Target, large ribosomal subunit protein uL24 from Bacteroidota: MKKLILKKGDTVKVISGESRGQEGKIISIDTKKNRVIVEGVNLISKSEKPSAKNTNGGITKKEGSIHISNLMFVEGGKTVRLGRRTDEKTGKTERYSKKTKEAVK

Starting design, a 75-residue minibinder: GEEEAQLYADVVEDIIDQYDLSDETKNLLRRAMRNFRRDVAASYGDSRRILRLIDYYAMIVARILDAAAAAEANQ

Predicted structure:
């Protein structure tokens, strides 16, 4: 597969599952598994094991990973379909909005 | 609702177009989407059923994509 079209820092909306409708910024990308971590989204309970710092352990909430097929890019509070194109002058690929045909940062 | 179904179909269609997937993987995704569209139509606008269909097909699509990524990594 080519590189993922979604990047760290992108705002995305979850379109399936328990987190459907939630939005947040991508803070981590796992390109091998096609999954991302979205800040504040898909919070799951995680038991911490007892340690010297936390002798009793506990339960914390951390973001679970989300598959890229469940996410859509958001710009200006609206979902946006993205495409790829190659800039002929630089040879670099860029992302663009399929609706406006303008490049997306 | 039907709006959410179209949004989900758009996501899958964009994945097929944006990534360099094998013909086998594309065919699996297209078949899943034909089945999805059929099942959505058979829901007659029932929003709860359509949302459950999105969740069900999202699992199928993710499994197809993960299998494709794993096969590529092992080559």
């Amino acid at each position: 597969m080519k590189k993922l079209i979604l990047k760290k820092g992108d705002t995305v909306k979850v379109i399936s599952g328990e987190s459907r409708g939630q939005e947040g910024k991508i803070i981590s990308i796992d390109t091998k598994k096609n999954r991302v971590i979205v800040e504040g989204v898909n919070l799951i309970s995680k038991s911490e094991k007892p340690s010297a710092k936390n002798t009793n352990g506990g339960i914390t909430k951390k973001e679970g990973s989300i598959h890229i097929s469940n996410l859509m890019f958001v710009e200006g509070g609206k979902t946006v379909r993205l495409g790829r194109r190659t800039d002929e002058k630089t040879g670099k690929t860029e992302r663009y909005s399929k609706k406006t045909k303008e490049a997306v940062k | 609702g039907e709006e959410e179904a179209q949004l989900y179909a758009d996501v899958v269609e964009d994945i097929i177009d944006q990534y360099d997937l094998s013909d086998e993987t594309k065919n699996l995704l297209r078949r899943a989407m034909r089945n999805f569209r059929r099942d959505v139509a058979a829901s007659y606008g029932d929003s709860r059923r359509i949302l459950r269909l999105i969740d069900y097909y999202a699992m199928i699509v993710a499994r197809i994509l993960d299998a494709a990524a794993a096969a590529e990594a092992n080559q």

The binder met the target mainly through helices 1 and 3. Helix 1 covered the target's Ile15, Ser69 and Met72 and formed salt bridges with its Arg81 and Lys98. The following loop lay against the target's N-terminus, while helix 3 reached the target's Ser16, Gly17, Arg20 and His67. All structures and changes in binding described here were computational predictions, and none was checked by measurement.

## Mutant 1: L65M

The starting design served as the first reference. Its Leu65, in helix 3, rested against the target's His67. In the prediction, L65M appeared to have little effect on binding. Methionine kept the same contact, suggesting that either hydrophobic side chain could serve here. The edit was not kept.

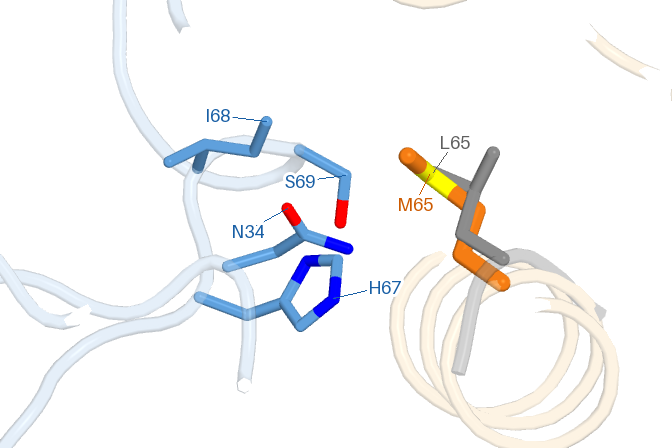
L65M beside target Asn34, His67, Ile68 and Ser69, with the old side chain gray, the new one orange and target residues blue. In every panel, a dashed line is a polar contact in that particular model; only those that persist from model to model count as bonds in the text.

## Mutant 2: L51F

Leu51, in helix 3, lay against the target's Arg20 and hydrogen-bonded to it through the backbone. Following L51F, the binder was predicted to bind about as strongly as before. Phenylalanine still touched Arg20 but lacked the hydrogen bond, so either that bond mattered little or the ring made up for it. Leu51 stayed.

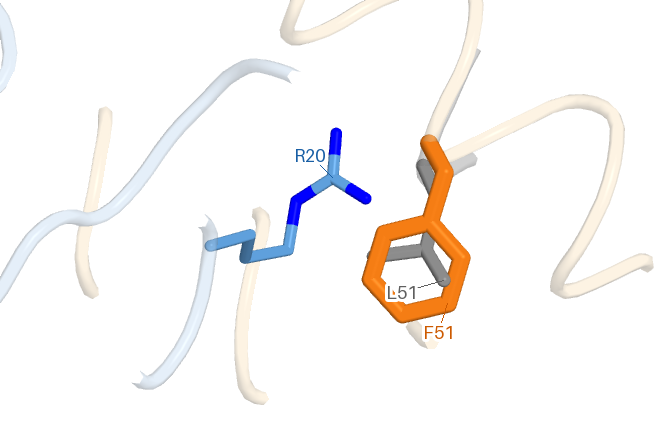
L51F beside target Arg20.

## Mutant 3: Q18L

Gln18, at the end of helix 1, touched the target's Ile5 and hydrogen-bonded to the backbone of its Leu82. When Q18L was modeled, the complex was stabilized, and this mutant became the reference.

Leucine gave up the hydrogen bond but lay against target Ile5, Gly83 and Arg84. Elsewhere, binder Tyr19 gained contact with target Ile5, binder Leu65 reached target Met1, and binder Asp66 bonded to target Asn34. Broader packing, here and across the site, probably outweighed the lost bond.

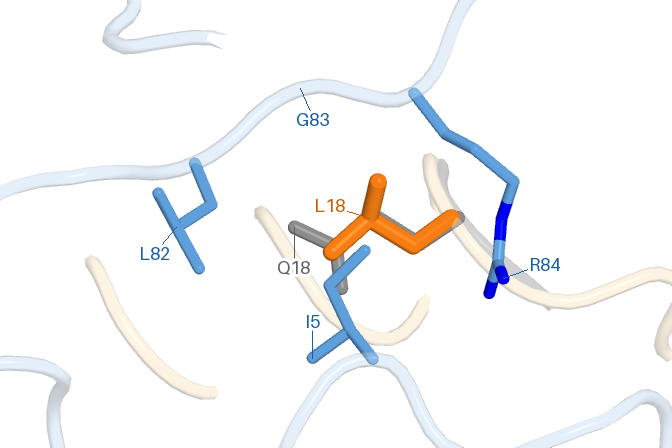
Q18L among target Ile5, Leu82, Gly83 and Arg84.

## Mutant 4: D66S/E72I

In helix 3, Asp66 hydrogen-bonded to the target's Asn34 and His67, and Glu72 to the backbone of its Met1. Carrying D66S/E72I, the design was expected to be a weaker binder than the reference. Ser66 only grazed His67, and Ile72 touched Met1 without bonding to it. Binder Tyr8, Tyr19 and Leu65 also lost contacts. The missing hydrogen bonds were a plausible cause, though the edits were not separated. Both were dropped.

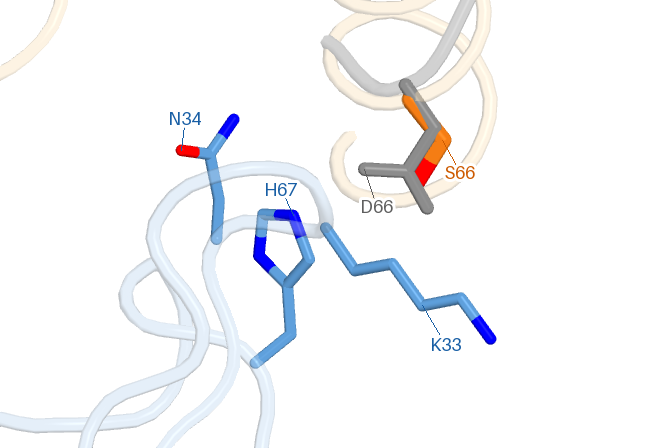
D66S near target Lys33, Asn34 and His67.

## Mutant 5: Y8P/L18M

In helix 1, Tyr8 touched the target's Ile15, and Leu18 its Ile5, Gly83 and Arg84. Once Y8P/L18M was introduced, predicted binding became far weaker, and the pair was discarded. The binder could not be placed reliably, so there were no new contacts to interpret. Proline lacks the backbone NH used in helical hydrogen bonds and may have disrupted helix 1, but a contribution from Met18 could not be excluded.

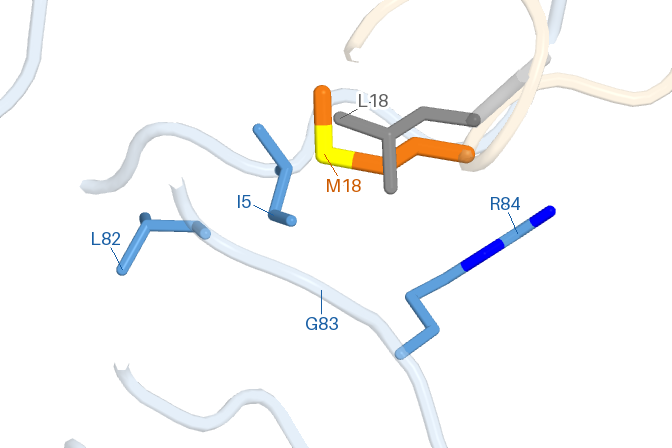
L18M with target Ile5, Leu82, Gly83 and Arg84.

## Mutant 6: Y19M/A62Y

Tyr19, in the loop after helix 1, nestled against the target's Met1, Leu4 and Ile5 and hydrogen-bonded to the Ile5 backbone. Ala62, in helix 3, touched target His67. Y19M/A62Y appeared to impair modeled binding severely and was not kept.

Met19 touched only target Ile68, while Tyr62 retained His67 and added a hydrogen bond to target Arg35. Binder Asp14, Leu65 and Asp66 lost contacts as well. The new bond may have been poor compensation for releasing the target's N-terminus, although the bulk of Tyr62 could also have hurt.

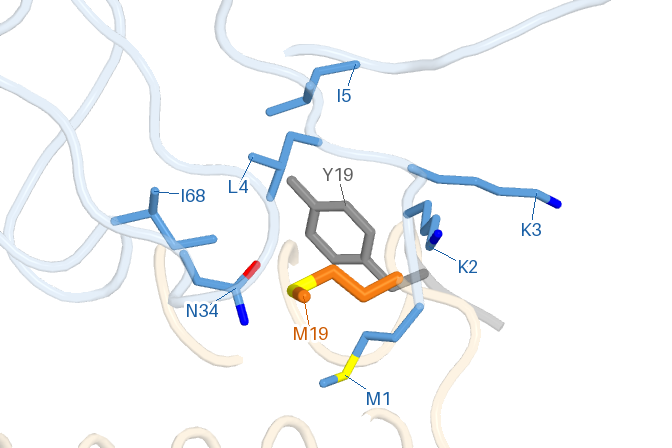
Y19M near target Met1 through Ile5, Asn34 and Ile68.

## Mutant 7: V11A

Val11 sat in the middle of helix 1, against the target's Ile15, Ser69 and Met72. Following V11A, the binder was predicted to bind more weakly. Alanine reached only Met72, probably leaving this largely hydrophobic patch underfilled. The reference kept its valine.

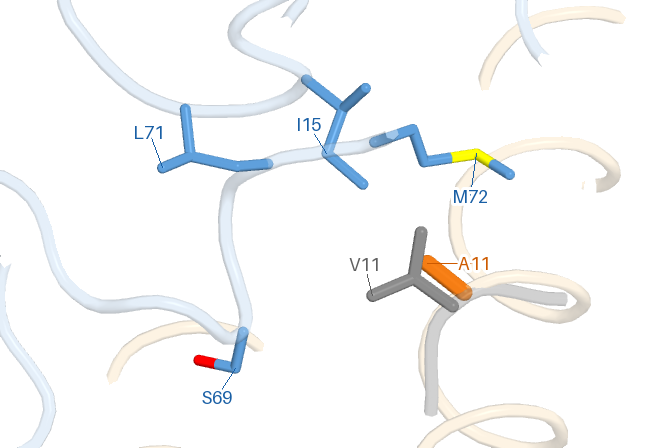
V11A facing target Ile15, Ser69, Leu71 and Met72.

## Mutant 8: L7Y

Leu7, a turn earlier in helix 1, contacted the target's Ile15 and Met72. When L7Y was modeled, the complex was strongly destabilized, and the edit was dropped. Tyrosine kept those partners and added a hydrogen bond to target Thr79, so the local contacts did not explain the result. Binder Ile54, Leu65 and Asp66 lost contacts along helix 3, hinting that the larger ring shifted how the whole binder sat.

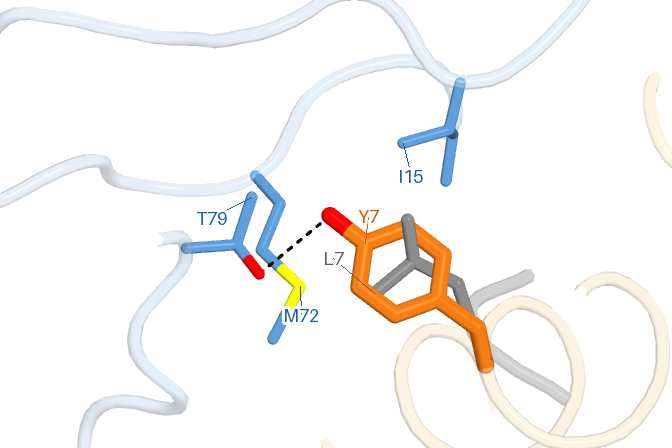
L7Y beside target Ile15, Met72 and Thr79.

## Mutant 9: V11F/D14M

Val11 touched the target's Ile15, Ser69 and Met72, while Asp14, a turn further along helix 1, formed salt bridges with its Arg81 and Lys98. Carrying V11F/D14M, the design was predicted to be a much weaker binder than the reference.

Phe11 lost Ile15, and Met14 touched target Ile5, Arg81 and Leu82 but could form no salt bridges. Target Ser69 exchanged its contact with binder Ile15 for binder Ala58 and Val61. Lost charge pairing, crowding at position 11, or both could have been responsible. Neither edit was carried forward.

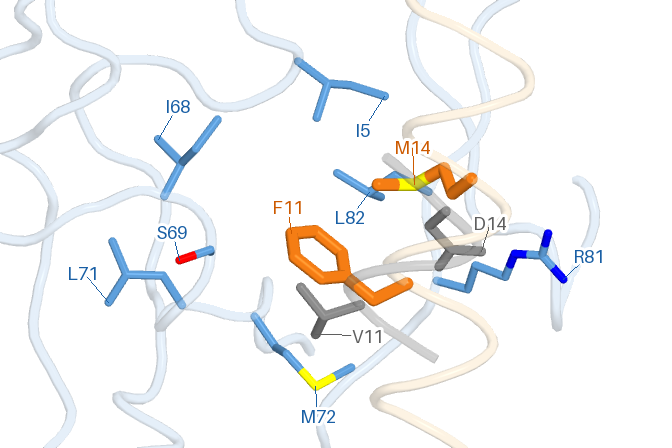
V11F/D14M near target Ile5, Ser69, Met72, Arg81 and Leu82.

## Mutant 10: V11A/L18N

In the reference, Val11 covered the patch around the target's Met72, and Leu18 met its Ile5, Gly83 and Arg84. Once V11A/L18N was introduced, computed binding became neither clearly tighter nor weaker, and the reference stood.

Ala11 only brushed target Ile15 and Met72. Asn18 touched Ile5, hydrogen-bonded to the backbone of target Leu82 and used its own backbone to bond with Arg84. Since V11A alone had been unfavorable, these polar contacts may have offset the lost packing.

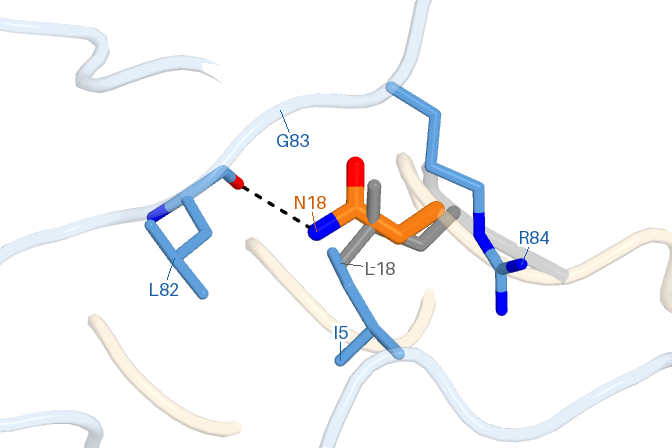
L18N among target Ile5, Leu82, Gly83 and Arg84.

## Mutant 11: D17E

Asp17, in helix 1, was only just in reach of the target's Lys98. D17E appeared to leave predicted binding essentially unchanged and was not adopted. The longer glutamate made a salt bridge with Lys98, but such a pair may gain little once the costs of shedding water and ordering flexible side chains are paid.

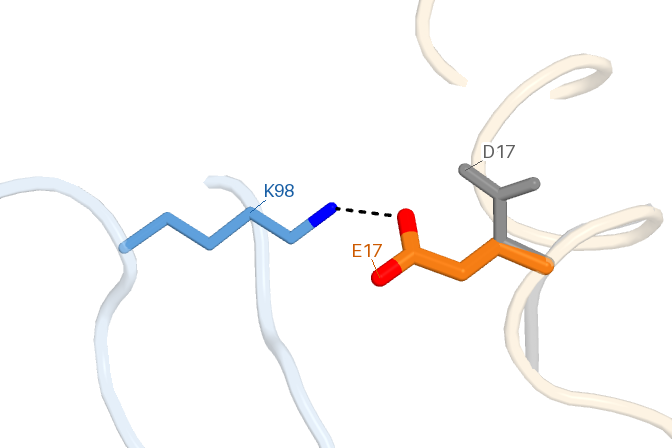
D17E beside target Lys98.

## Mutant 12: Y19F/A62S

Binder Tyr19 lay along the target's Met1, Leu4 and Ile5 and bonded to the Ile5 backbone, while binder Ala62 met target His67. Following Y19F/A62S, the binder was expected to bind far more weakly, and both edits were dropped.

Phe19 touched target Met1, Leu4 and Ile68 but lost Ile5 and the hydrogen bond. Ser62 kept His67, and binder Leu65 lost Met1. Together with mutant 6, this suggested a role for the tyrosine hydroxyl, although position 62 had changed both times.

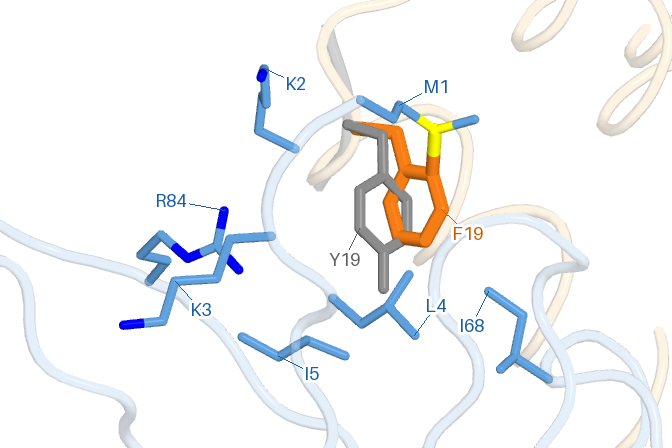
Y19F near target Met1 through Ile5, Ile68 and Arg84.

## Mutant 13: I15L/D66F

The binder's own Ile15, in helix 1, touched target Ser69, and its Asp66 hydrogen-bonded to target Asn34 and His67. When I15L/D66F was modeled, the complex was greatly destabilized. Leu15 still met Ser69, but Phe66 found no lasting partner, and binder Val11, Asp14 and Leu65 lost contacts. As in mutant 4, removing the aspartate's hydrogen bonds was a likely cause, though it was not isolated. The reference was unchanged.

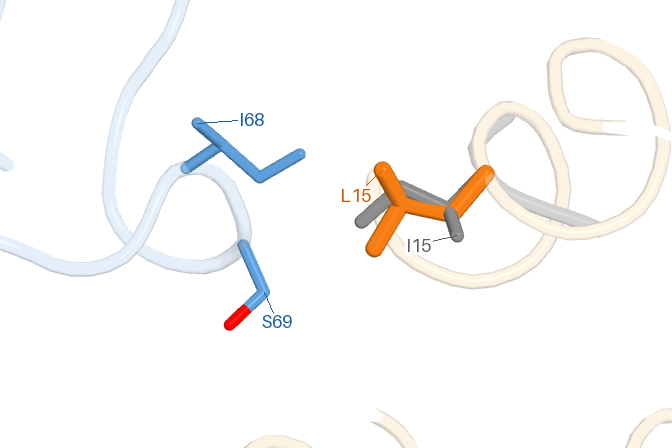
I15L beside target Ile68 and Ser69.

## Mutant 14: Y8H/D23R

Tyr8, in helix 1, leaned on the target's Ile15, while Asp23, in helix 2, had no consistent contact with the target. Carrying Y8H/D23R, the design was predicted to be a stronger binder, and it became the reference.

His8 hardly reached Ile15 and Arg23 had no steady partner, so direct contacts did not explain the gain. Elsewhere, binder Glu13 gained a salt bridge with target Arg81, and binder Ala58 and Val61 engaged target Ser69, while binder Ile15, Asp20 and Glu72 lost contacts. The binder may have settled differently, but neither edit could be credited alone.

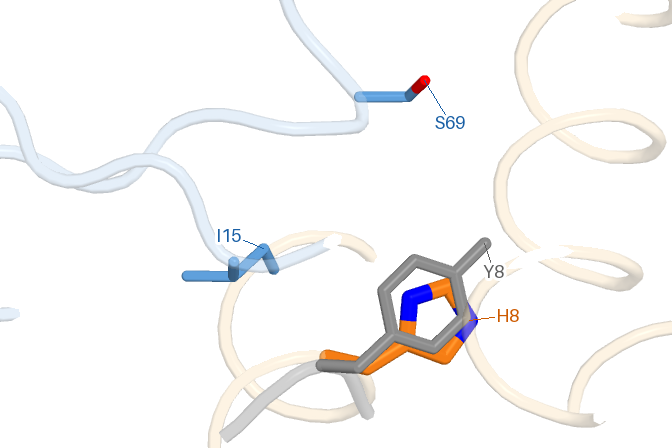
Y8H near target Ile15 and Ser69.

## Mutant 15: L7E/A62P

In the new reference, Leu7 touched the target's Ile15, and Ala62 its His67. Once L7E/A62P was introduced, modeled binding stayed about the same, and the pair was not kept.

Glu7 formed a salt bridge with target Lys13 and touched target Met72, while Pro62 remained against His67. Binder Ile15 regained target Ser69, but binder Leu18, Tyr19 and Ala58 lost contacts. The salt bridge might have balanced the cost of a proline in helix 3, or both edits might have been nearly neutral.

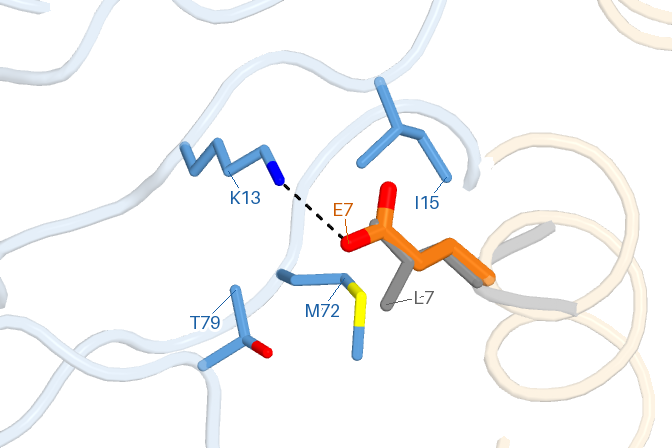
L7E among target Lys13, Ile15, Met72 and Thr79.

## Mutant 16: L7W/L18Y

Leu7 rested on the target's Ile15, and Leu18 on its Ile5, Leu82, Gly83 and Arg84. L7W/L18Y appeared to impair predicted binding, so both leucines stayed. Trp7 spread over target Lys13, Ile15 and Met72, while Tyr18 lost Leu82 and bonded to Arg84 through its own backbone. The large rings may have fitted less comfortably despite their reach, in line with L7Y, though their separate effects were unknown.

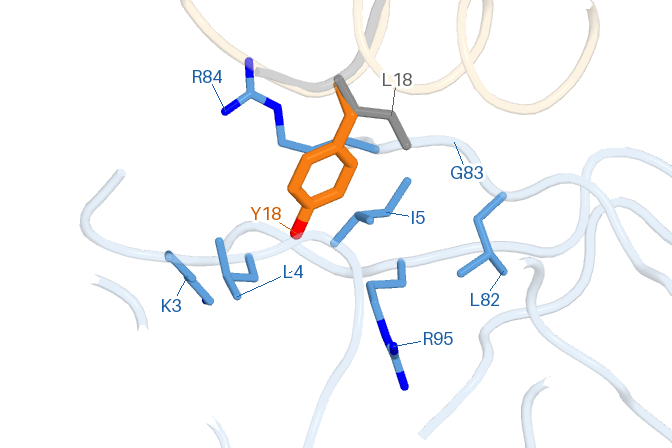
L18Y near target Ile5, Leu82, Gly83, Arg84 and Arg95.

## Mutant 17: D14L

Asp14 formed salt bridges with the target's Arg81 and Lys98 and hydrogen-bonded to the backbone of its Leu82. Following D14L, the binder was computed to bind much more weakly, and the edit was dropped. Leucine touched Leu82 and Lys98 without making polar bonds. The salt bridges from binder Glu13 and Asp17 also vanished, and binder Leu18 lost Leu82. This single edit suggested that Asp14 anchored the surrounding charged network.

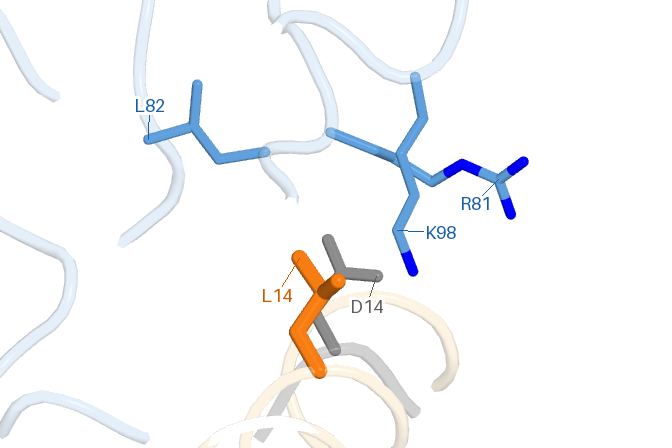
D14L among target Arg81, Leu82 and Lys98.

## The best design and what the predictions favored

The best design was mutant 14, carrying Y8H/Q18L/D23R relative to the start: GEEEAQLHADVVEDIIDLYDLSRETKNLLRRAMRNFRRDVAASYGDSRRILRLIDYYAMIVARILDAAAAAEANQ

It was predicted to bind far better than the starting design, and its interface was modeled with confidence.

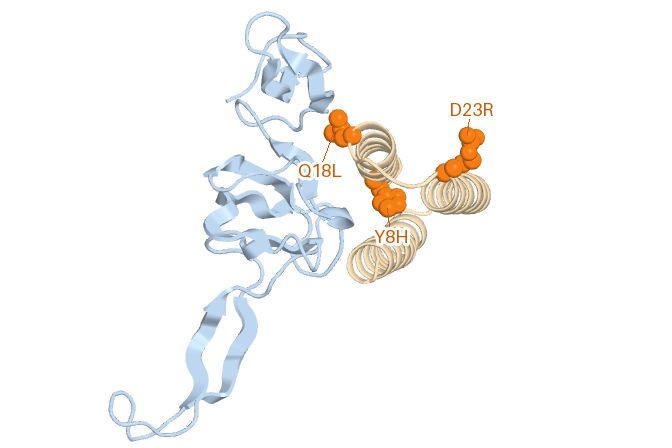
The final complex, with the target pale blue, the binder pale orange and the side chains changed by Y8H/Q18L/D23R as orange spheres.

The predictions favored an acidic face on binder helix 1, centered on Asp14 and flanked by Asp10, Glu13 and Asp17, opposite the target's Arg81 and Lys98. Against the target's Ile15 and Met72, they favored moderately sized side chains, Leu7 and Val11, although glutamate at position 7 was tolerated in one pair. At binder position 18, leucine did better than glutamine, and asparagine looked like a possible polar alternative.

On the evidence of paired edits only, the predictions also favored keeping the hydrogen-bonding side chains of binder Tyr19, for the target's Ile5 backbone, and binder Asp66, for its Asn34 and His67. They argued against a hydrophobic replacement for Asp14, aromatic bulk at position 7, shrinking Val11 without compensation and, less certainly, proline at position 8. An added contact was not enough to improve predicted binding when these anchoring interactions were lost.